How can a small helical protein grip a surface that mixes charged side chains, exposed loop backbone and patches of hydrocarbon? Polar groups that give up water need new partners, while nonpolar groups need a close fit. This is the problem posed by a site on a TNase-like domain-containing protein from Moraxella.

Target sequence: MQSNPSDDTNAITCRIVGISDGDTATCLDKQNQQLKIRFAQIDAPEKGQDFGQAAKKQLSELIFDKQVALAVHDKDRYGRTVAEVFVDGKNVNKLMVATGYAWAYRAYMTDSDYLLLETQAKSQGIGLWSAPNPIYPEDYRKAKKTN

Starting minibinder, 94 residues: MREIRPLTMRQDVFAGTLDIIAANARRYRRAMREVRASGGRDRDAIKDARKAAANRRKYIRYLFKTFGPDTPAIFARVMEYFRERRENARRAAR

Predicted starting complex, target first:
């Protein structure tokens, strides 16, 4: 059975009030409590990385000031809610990969659809894939840390 | 700088699957270092190690189910592709 939290009575819903980057956002629940969301299974370019501002803008256009539903996978050691995020029944995590603004996160992905969506975006040359040799955000973070 | 023939979509999925398998092997080793350092008391690290091992096994199974008898030829092509990519990256860093 395909899990869609907009159809699940136990799903968390909240309104997006901030976009930090292409895989991180903040929402408010019905009690006006903030949830810090880490988008599950994807890795977007960092703020200072090529396409970082474009990925942030793309995510903002998809979800800012909208009510979303969360399919929660985990809570990470930084207290962020690791989730797949849905607007109008559409999986935003997958849209970010399909439109070429995030990678399928090799270490943490459990849904092979993310890899297929990434390869489709790459074959179409869209977003990230319009540039030669895009750099994985993990490699960017590592290079920045050692320099 | 040499132009590199792009992988086909099927070859690219194969390459991505290898990356997932390798990434989860590294994740497992990292998590197990934390488990050992805590004397087995770091529950988050234990959970992470279990997830990494399960995910690695899942994608090994996926690899063989998806590519079957094509595996040797695709593997060879993918390894050639990454060798050429490494050579270009080394030239660009100069």
């Amino acid at each position: 059975m395909q899990s869609n939290p907009s159809d699940d009575t136990n799903a968390i819903t909240c309104r997006i009030v901030g976009i930090s980057d292409g895989d991180t956002a903040t929402c408010l629940d019905k009690q006006n409590q903030q949830l810090k969301i880490r988008f599950a299974q994807i890795d977007a370019p960092e703020k200072g990385q090529d396409f970082g501002q474009a990925a942030k803008k793309q995510l903002s256009e998809l979800i800012f000031d909208k009510q979303v539903a969360l399919a929660v996978h985990d809570k990470d050691r930084y207290g962020r809610t690791v989730a797949e995020v849905f607007v109008d029944g559409k999986n935003v995590n997958k849209l970010m990969v399909a439109t070429g603004y995030a990678w399928a996160y090799r270490a943490y992905m459990t849904d092979s659809d993310y890899l297929l969506l990434e390869t489709q975006a790459k074959s179409q040359g869209i977003g990230l894939w319009s540039a030669p040799n895009p750099i994985y955000p993990e490699d960017y973070r590592k290079a920045k840390k050692t320099n | 700088m040499r132009e590199i023939r792009p992988l086909t979509m099927r070859q690219d999925v194969f390459a991505g699957t290898l990356d997932i398998i390798a990434a989860n092997a590294r994740r497992y080793r990292r998590a197990m270092r934390e488990v050992r350092a805590s004397g087995g008391r770091d529950r988050d690290a234990i959970k992470d190690a279990r997830k990494a091992a399960a995910n690695r096994r899942k994608y090994i199974r996926y690899l063989f189910k998806t590519f079957g008898p094509d595996t040797p030829a695709i593997f060879a092509r993918v390894m050639e592709y990454f060798r050429e990519r490494r050579e270009n990256a080394r030239r660009a860093a100069r």

All structures and outcomes here are inferred from computational predictions, not measured.

At the start, the binder's first helix lies against a target helix bearing Leu116, Thr119 and Lys122, and against the loop around target Arg106. Its second helix meets the same loop and reaches target Asp74. Substitutions always refer to the binder. Each mutant is made from and compared with the reference, the best design so far, initially the starting sequence.

## Mutant 1

What does I20Y/N55H/K58Y/R85H do?

Prediction: The effect is strongly negative. In the reference, binder Ile20 rests on target Arg106 and Met109, while binder Asn55 and Lys58 hydrogen-bond to the loop's backbone. The mutant has no reliable placement. Rings may fit poorly along this loop, but no single substitution can be blamed.

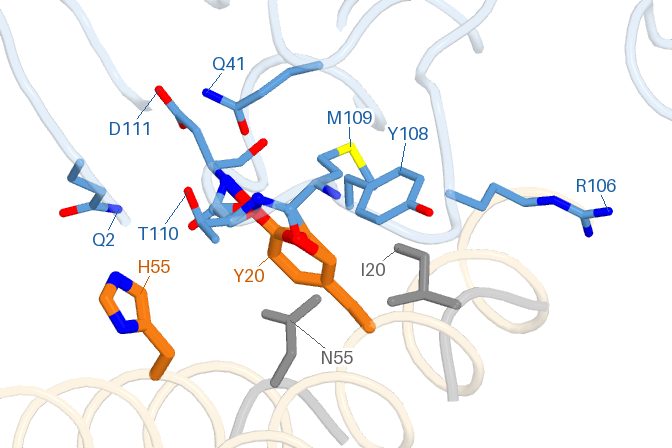
I20Y and N55H, with old side chains gray and new ones orange, near target Arg106, Met109 and Thr110 in blue. Dashes in these pictures mark polar contacts in a single prediction; only those that persist from model to model count as bonds in the text.

## Mutant 2

How does V13E/R27S fare?

Prediction: It has a large negative effect, and the binding geometry becomes uncertain. Binder Val13 normally touches target Leu116 and Thr119, where a carboxylate is probably unwelcome. Serine also seems too short to replace binder Arg27, which hydrogen-bonds to the target's Ala107 backbone and lies against its Tyr108.

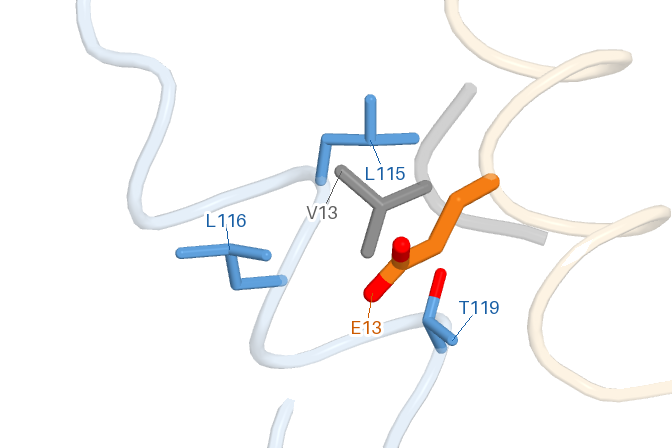
V13E beside target Leu115, Leu116 and Thr119.

## Mutant 3

What follows from I20V/A23I/K58I/Y59Q?

Prediction: The result is sharply negative. With no dependable complex, the cause is conjecture. Isoleucine may crowd binder Ala23's place against target Arg106 and Ala107, and at position 58 its side chain cannot hydrogen-bond to the backbone of target Thr110.

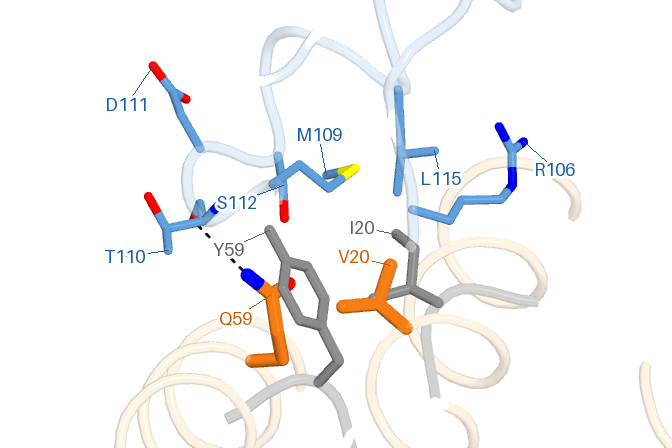
I20V and Y59Q with target Arg106, Met109 and Ser112.

## Mutant 4

Does R27M/K58Y help or hurt?

Prediction: The effect is heavily negative, and the binder finds no convincing position. Both original side chains are long, cationic donors to the target's loop backbone. Methionine cannot donate such a bond, and tyrosine may hold its hydroxyl in an unsuitable place.

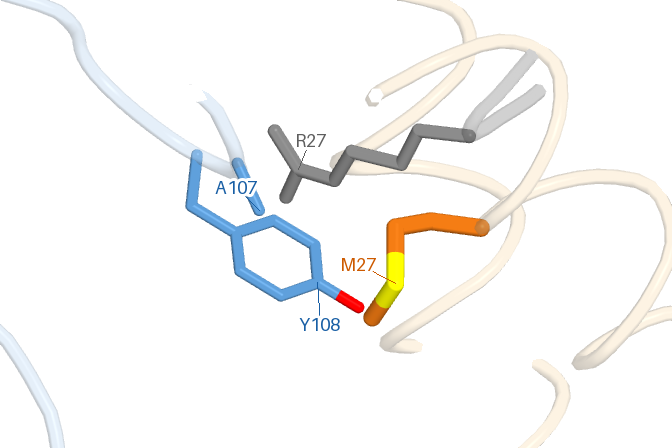
R27M next to target Ala107 and Tyr108.

## Mutant 5

What happens with R27I/R30D?

Prediction: A large negative effect results. Isoleucine lacks the group through which binder Arg27 bonds to target Ala107, and aspartate reverses a charge at the fringe of target Tyr108. Either could matter, but the complex is too uncertain to say.

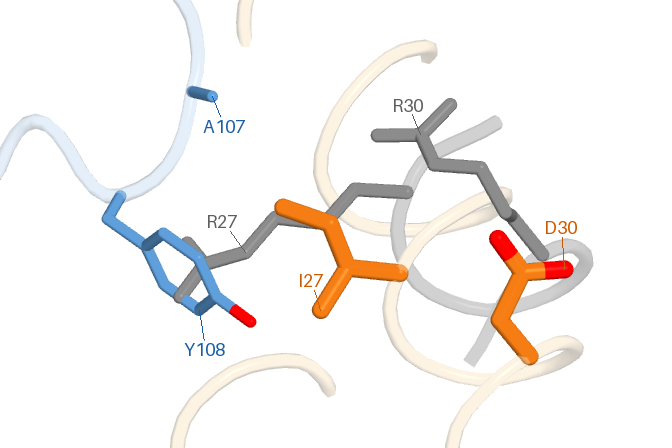
R27I and R30D near target Ala107 and Tyr108.

## Mutant 6

How does D19G/I20L/K51Q/Y59I compare?

Prediction: It comes out strongly negative, with no trustworthy arrangement. In the reference, binder Asp19 and Ile20 both lean on target Arg106, and binder Lys51 pairs with target Asp74. Glycine may loosen the helix, and neutral glutamine cannot keep the salt bridge.

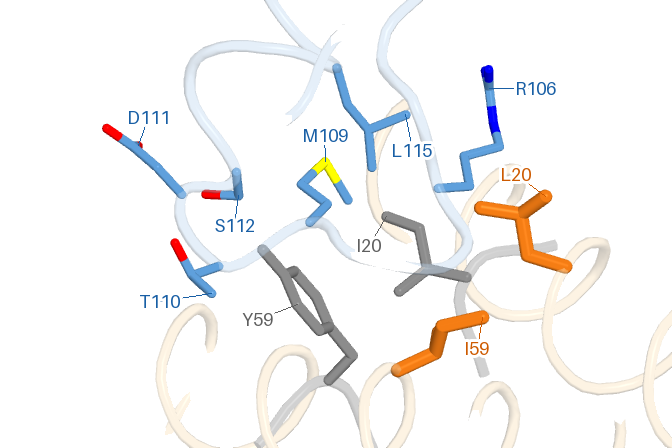
I20L and Y59I with target Arg106, Met109 and Ser112.

## Mutant 7

What is the effect of A23Y/R27I?

Prediction: It is markedly negative, and the new contacts cannot be assigned. Tyrosine may be too large for binder Ala23's spot against the target loop, while position 27 again loses its hydrogen-bond donor.

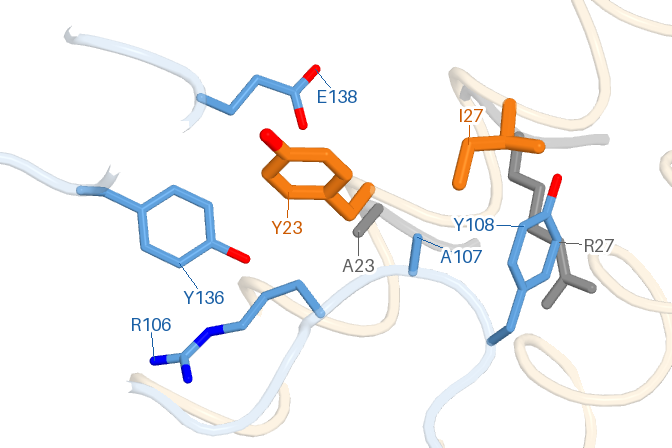
A23Y and R27I beside target Arg106, Ala107 and Tyr108.

## Mutant 8

Where does V13I/R27Q/R30W/K47N lead?

Prediction: The effect is deeply negative, leaving the binder's placement unresolved. Glutamine can donate hydrogen bonds, but may lack the reach or charge that suits binder Arg27 to target Ala107 and Tyr108. The accompanying substitutions could also be responsible.

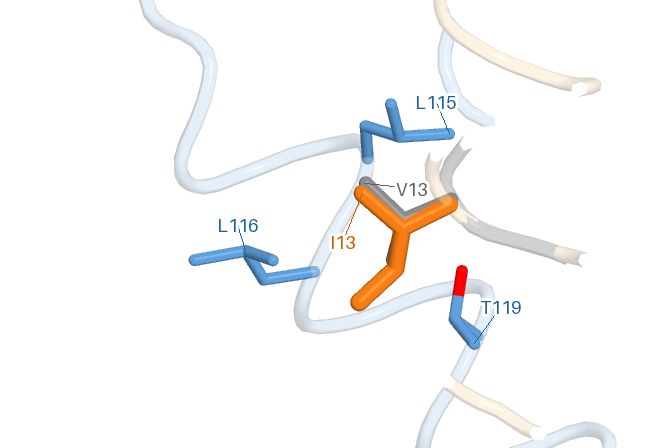
V13I near target Leu115, Leu116 and Thr119.

## Mutant 9

What comes of I20H/K58H?

Prediction: This pair has a strongly negative effect, and no credible complex emerges. A polar ring may suit target Met109 less well than binder Ile20 does, and histidine at 58 may fall short of the target's Thr110 backbone.

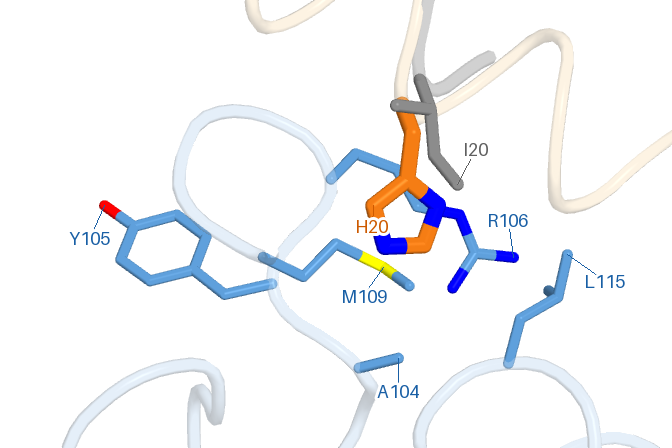
I20H, overlaid on the reference's pose, with target Arg106, Met109 and Leu115.

## Mutant 10

How does V13A/I20V/D48E/R85L perform?

Prediction: The net effect is very negative. Binder Val20 retains the contacts with target Arg106 and Met109, binder Glu48 gains a hydrogen bond to target Tyr108, and binder Tyr59 settles onto target Met109. However, binder Ala13 loses target Leu116 and only grazes that helix, and position 85 gives up a faint contact with target Asn133. Thinner nonpolar packing plausibly outweighs the gains.

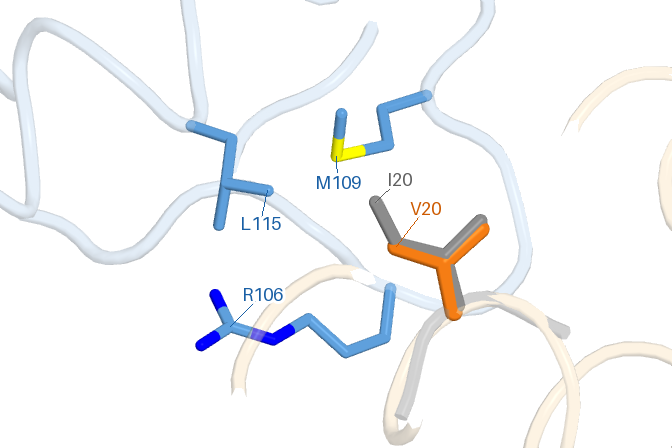
I20V with target Arg106, Met109 and Leu115.

## Mutant 11

What should be expected of I20L/R27I/K47L/Y62F?

Prediction: The effect is large and negative, with no well-defined binding mode. Loss of binder Arg27's bond to the target backbone is again a candidate cause. Leucine's different branching could also disturb the fit against target Arg106 and Met109.

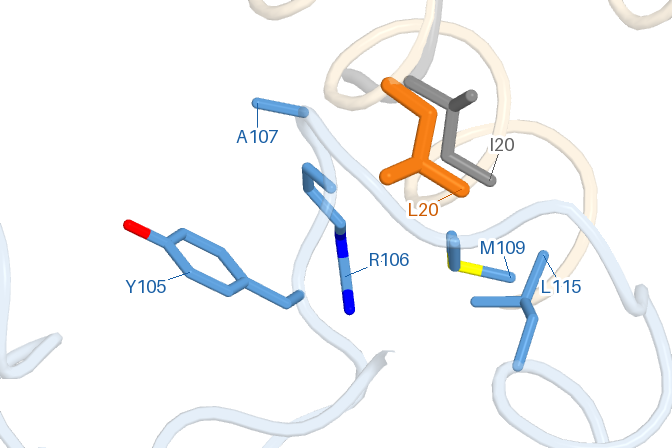
I20L, overlaid on the reference's pose, near target Arg106, Met109 and Leu115.

## Mutant 12

Does D44Y/K47V help or hurt?

Prediction: The effect is positive. Neither original residue touches the target consistently, nor does binder Val47, but binder Tyr44 now lies against target Arg77. Aromatic rings pair well with arginine's flat, charged end, which may explain the gain, although D44Y is not tested alone. Both substitutions pass into the new reference.

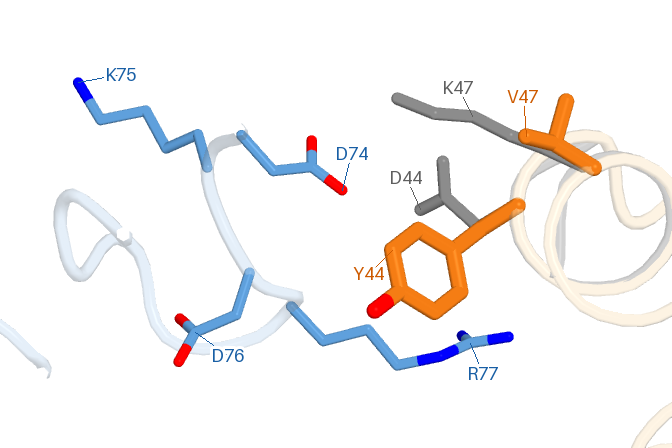
D44Y and K47V beside target Asp74, Asp76 and Arg77.

## Mutant 13

What does M9K/G16D/I20V/D48S do?

Prediction: Its effect is strongly negative. Binder Lys9 and Val20 keep their predecessors' partners. Where binder Gly16 only brushes the surface, Asp16 forms salt bridges with target Arg106 and Lys122, but also presses on target Leu115 and approaches target Glu118. Partly burying a charge near a like charge may cost more than the bridges return.

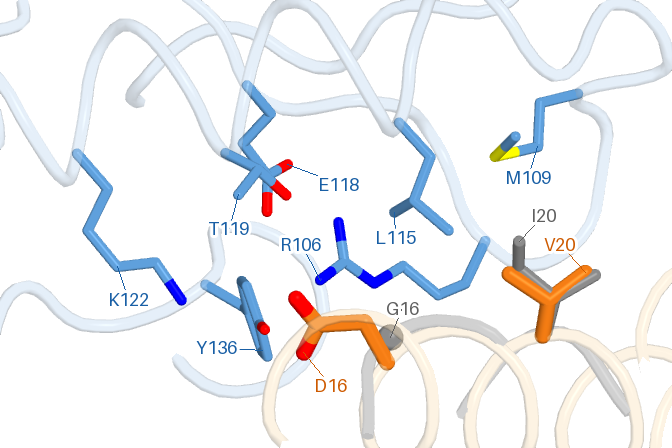
G16D and I20V among target Arg106, Leu115, Glu118 and Lys122.

## Mutant 14

How does R27N/K58A fare?

Prediction: The outcome is negative. Binder Asn27 merely skims target Ala107 and Tyr108, and binder Ala58 no longer reaches target Thr110. The lost hydrogen bonds to the loop backbone are a likely cause.

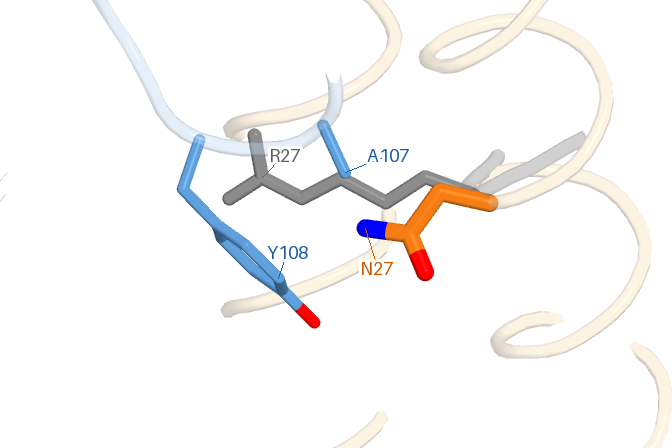
R27N next to target Ala107 and Tyr108.

## Mutant 15

What follows from I20S/D42E/K51E/K58I?

Prediction: Together they have a severely negative effect. Binder Ser20 bonds to the backbone of target Arg106 but leaves target Met109. Binder Glu42 loses the salt bridge that Asp42 makes with target Arg77, binder Glu51 faces target Asp74 with a like charge, and binder Ile58 loses the bond to target Thr110. New bonds from binder Asn24 and Asn55 to the target's Ala107 backbone apparently cannot compensate.

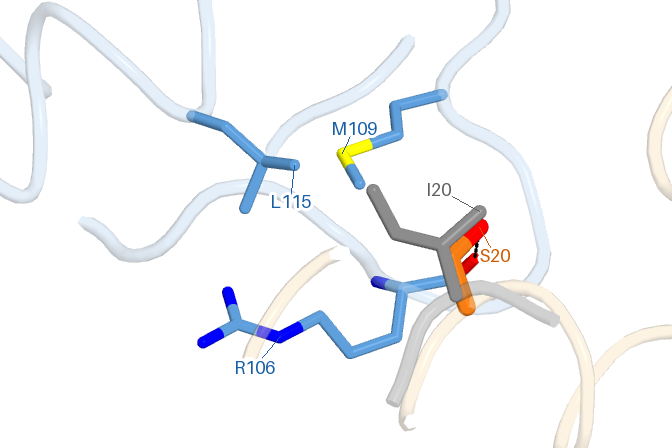
I20S with target Arg106, Met109 and Leu115.

## Mutant 16

What happens with M9I/Y44F?

Prediction: The effect is roughly neutral, so the reference stands. Binder Ile9 keeps target Thr119 and adds its neighbor Ser123, while binder Phe44 keeps target Arg77 and adds the adjacent Asp76. This suggests that the tyrosine hydroxyl is dispensable, unless the substitutions offset each other.

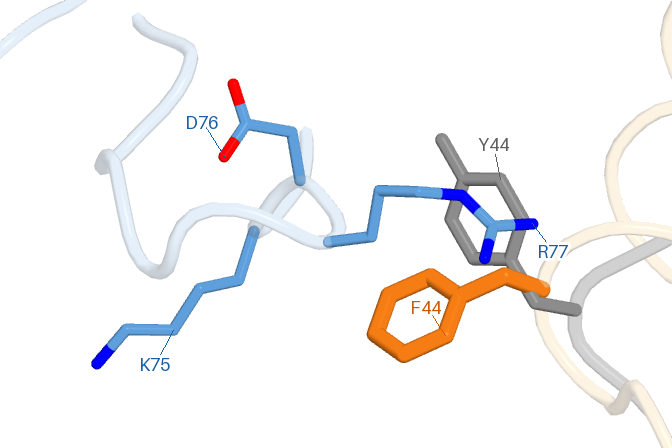
Y44F beside target Lys75, Asp76 and Arg77.

## Mutant 17

How does G16N/A23G compare?

Prediction: A strongly negative effect appears. Binder Asn16 hydrogen-bonds to target Arg106 and meets target Leu115, whereas binder Gly23 loses most of alanine's contact with the loop. The contacts alone do not explain so large a drop. Glycine may destabilize the helix, or position 16 may have little room for a side chain.

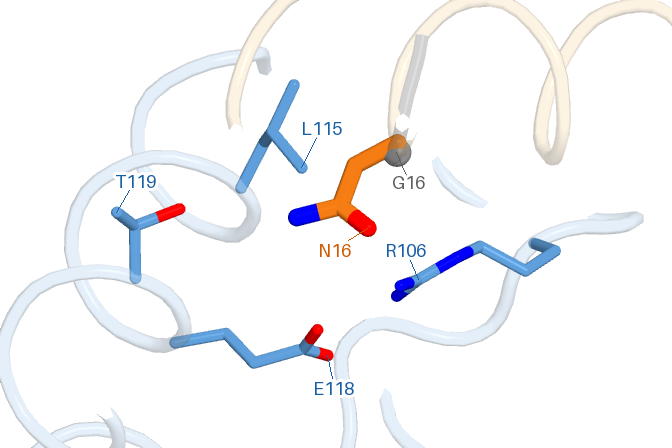
G16N near target Arg106, Leu115 and Glu118.

## Mutant 18

What is the effect of V35I/V47K/K51R/Y59F?

Prediction: It is positive. The binder's restored Lys47 now forms a salt bridge with target Asp74, and its Arg51 preserves the existing one. Binder Phe59 extends tyrosine's contact with target Ser112 to target Met109 and Thr110, while binder Ile35 stays off the interface. Better charge pairing and a closer ring fit may both contribute. All four substitutions are kept.

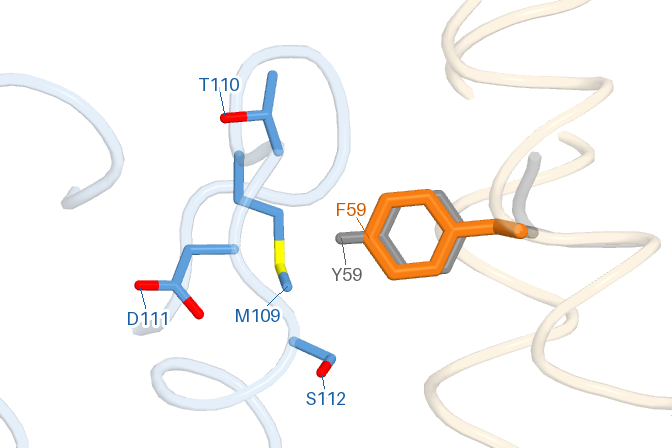
Y59F with target Met109, Thr110 and Ser112.

## What the target favors

Mutant 18 is the best design overall. Its net change from the start, V35I/D44Y/K51R/Y59F, has a strongly positive predicted effect, and its interface is modelled with confidence.

Final sequence: MREIRPLTMRQDVFAGTLDIIAANARRYRRAMREIRASGGRDRYAIKDARRAAANRRKFIRYLFKTFGPDTPAIFARVMEYFRERRENARRAAR

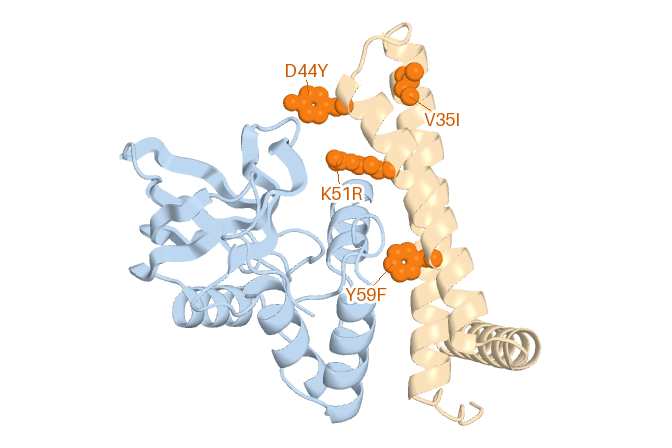
The final complex, with the target pale blue, the binder pale orange and side chains that differ from the start as orange spheres.

Along the binder's first helix, the predictions favor nonpolar side chains at 9 and 13 around target Thr119, with binder Asp12 opposite target Lys122. Binder Asp19, Ile20 and a small Ala23 cover target Arg106, with the isoleucine also reaching target Met109. The target's loop backbone calls for hydrogen-bond donors, supplied by binder Arg27, Asn55 and Lys58.

Around the second helix, the favored pattern is an aspartate at 42 and an aromatic ring at 44 for target Arg77, cations at 47 and 51 for target Asp74, and rings at 59 and 62 near target Ser112.

The predictions disfavor mutants that replace binder Val13, Ile20, Ala23, Arg27 or Lys58, put aspartate or asparagine in place of binder Gly16, or point an acid at target Asp74. Because every mutant combines substitutions, these are patterns across designs, and each position's own contribution remains an inference.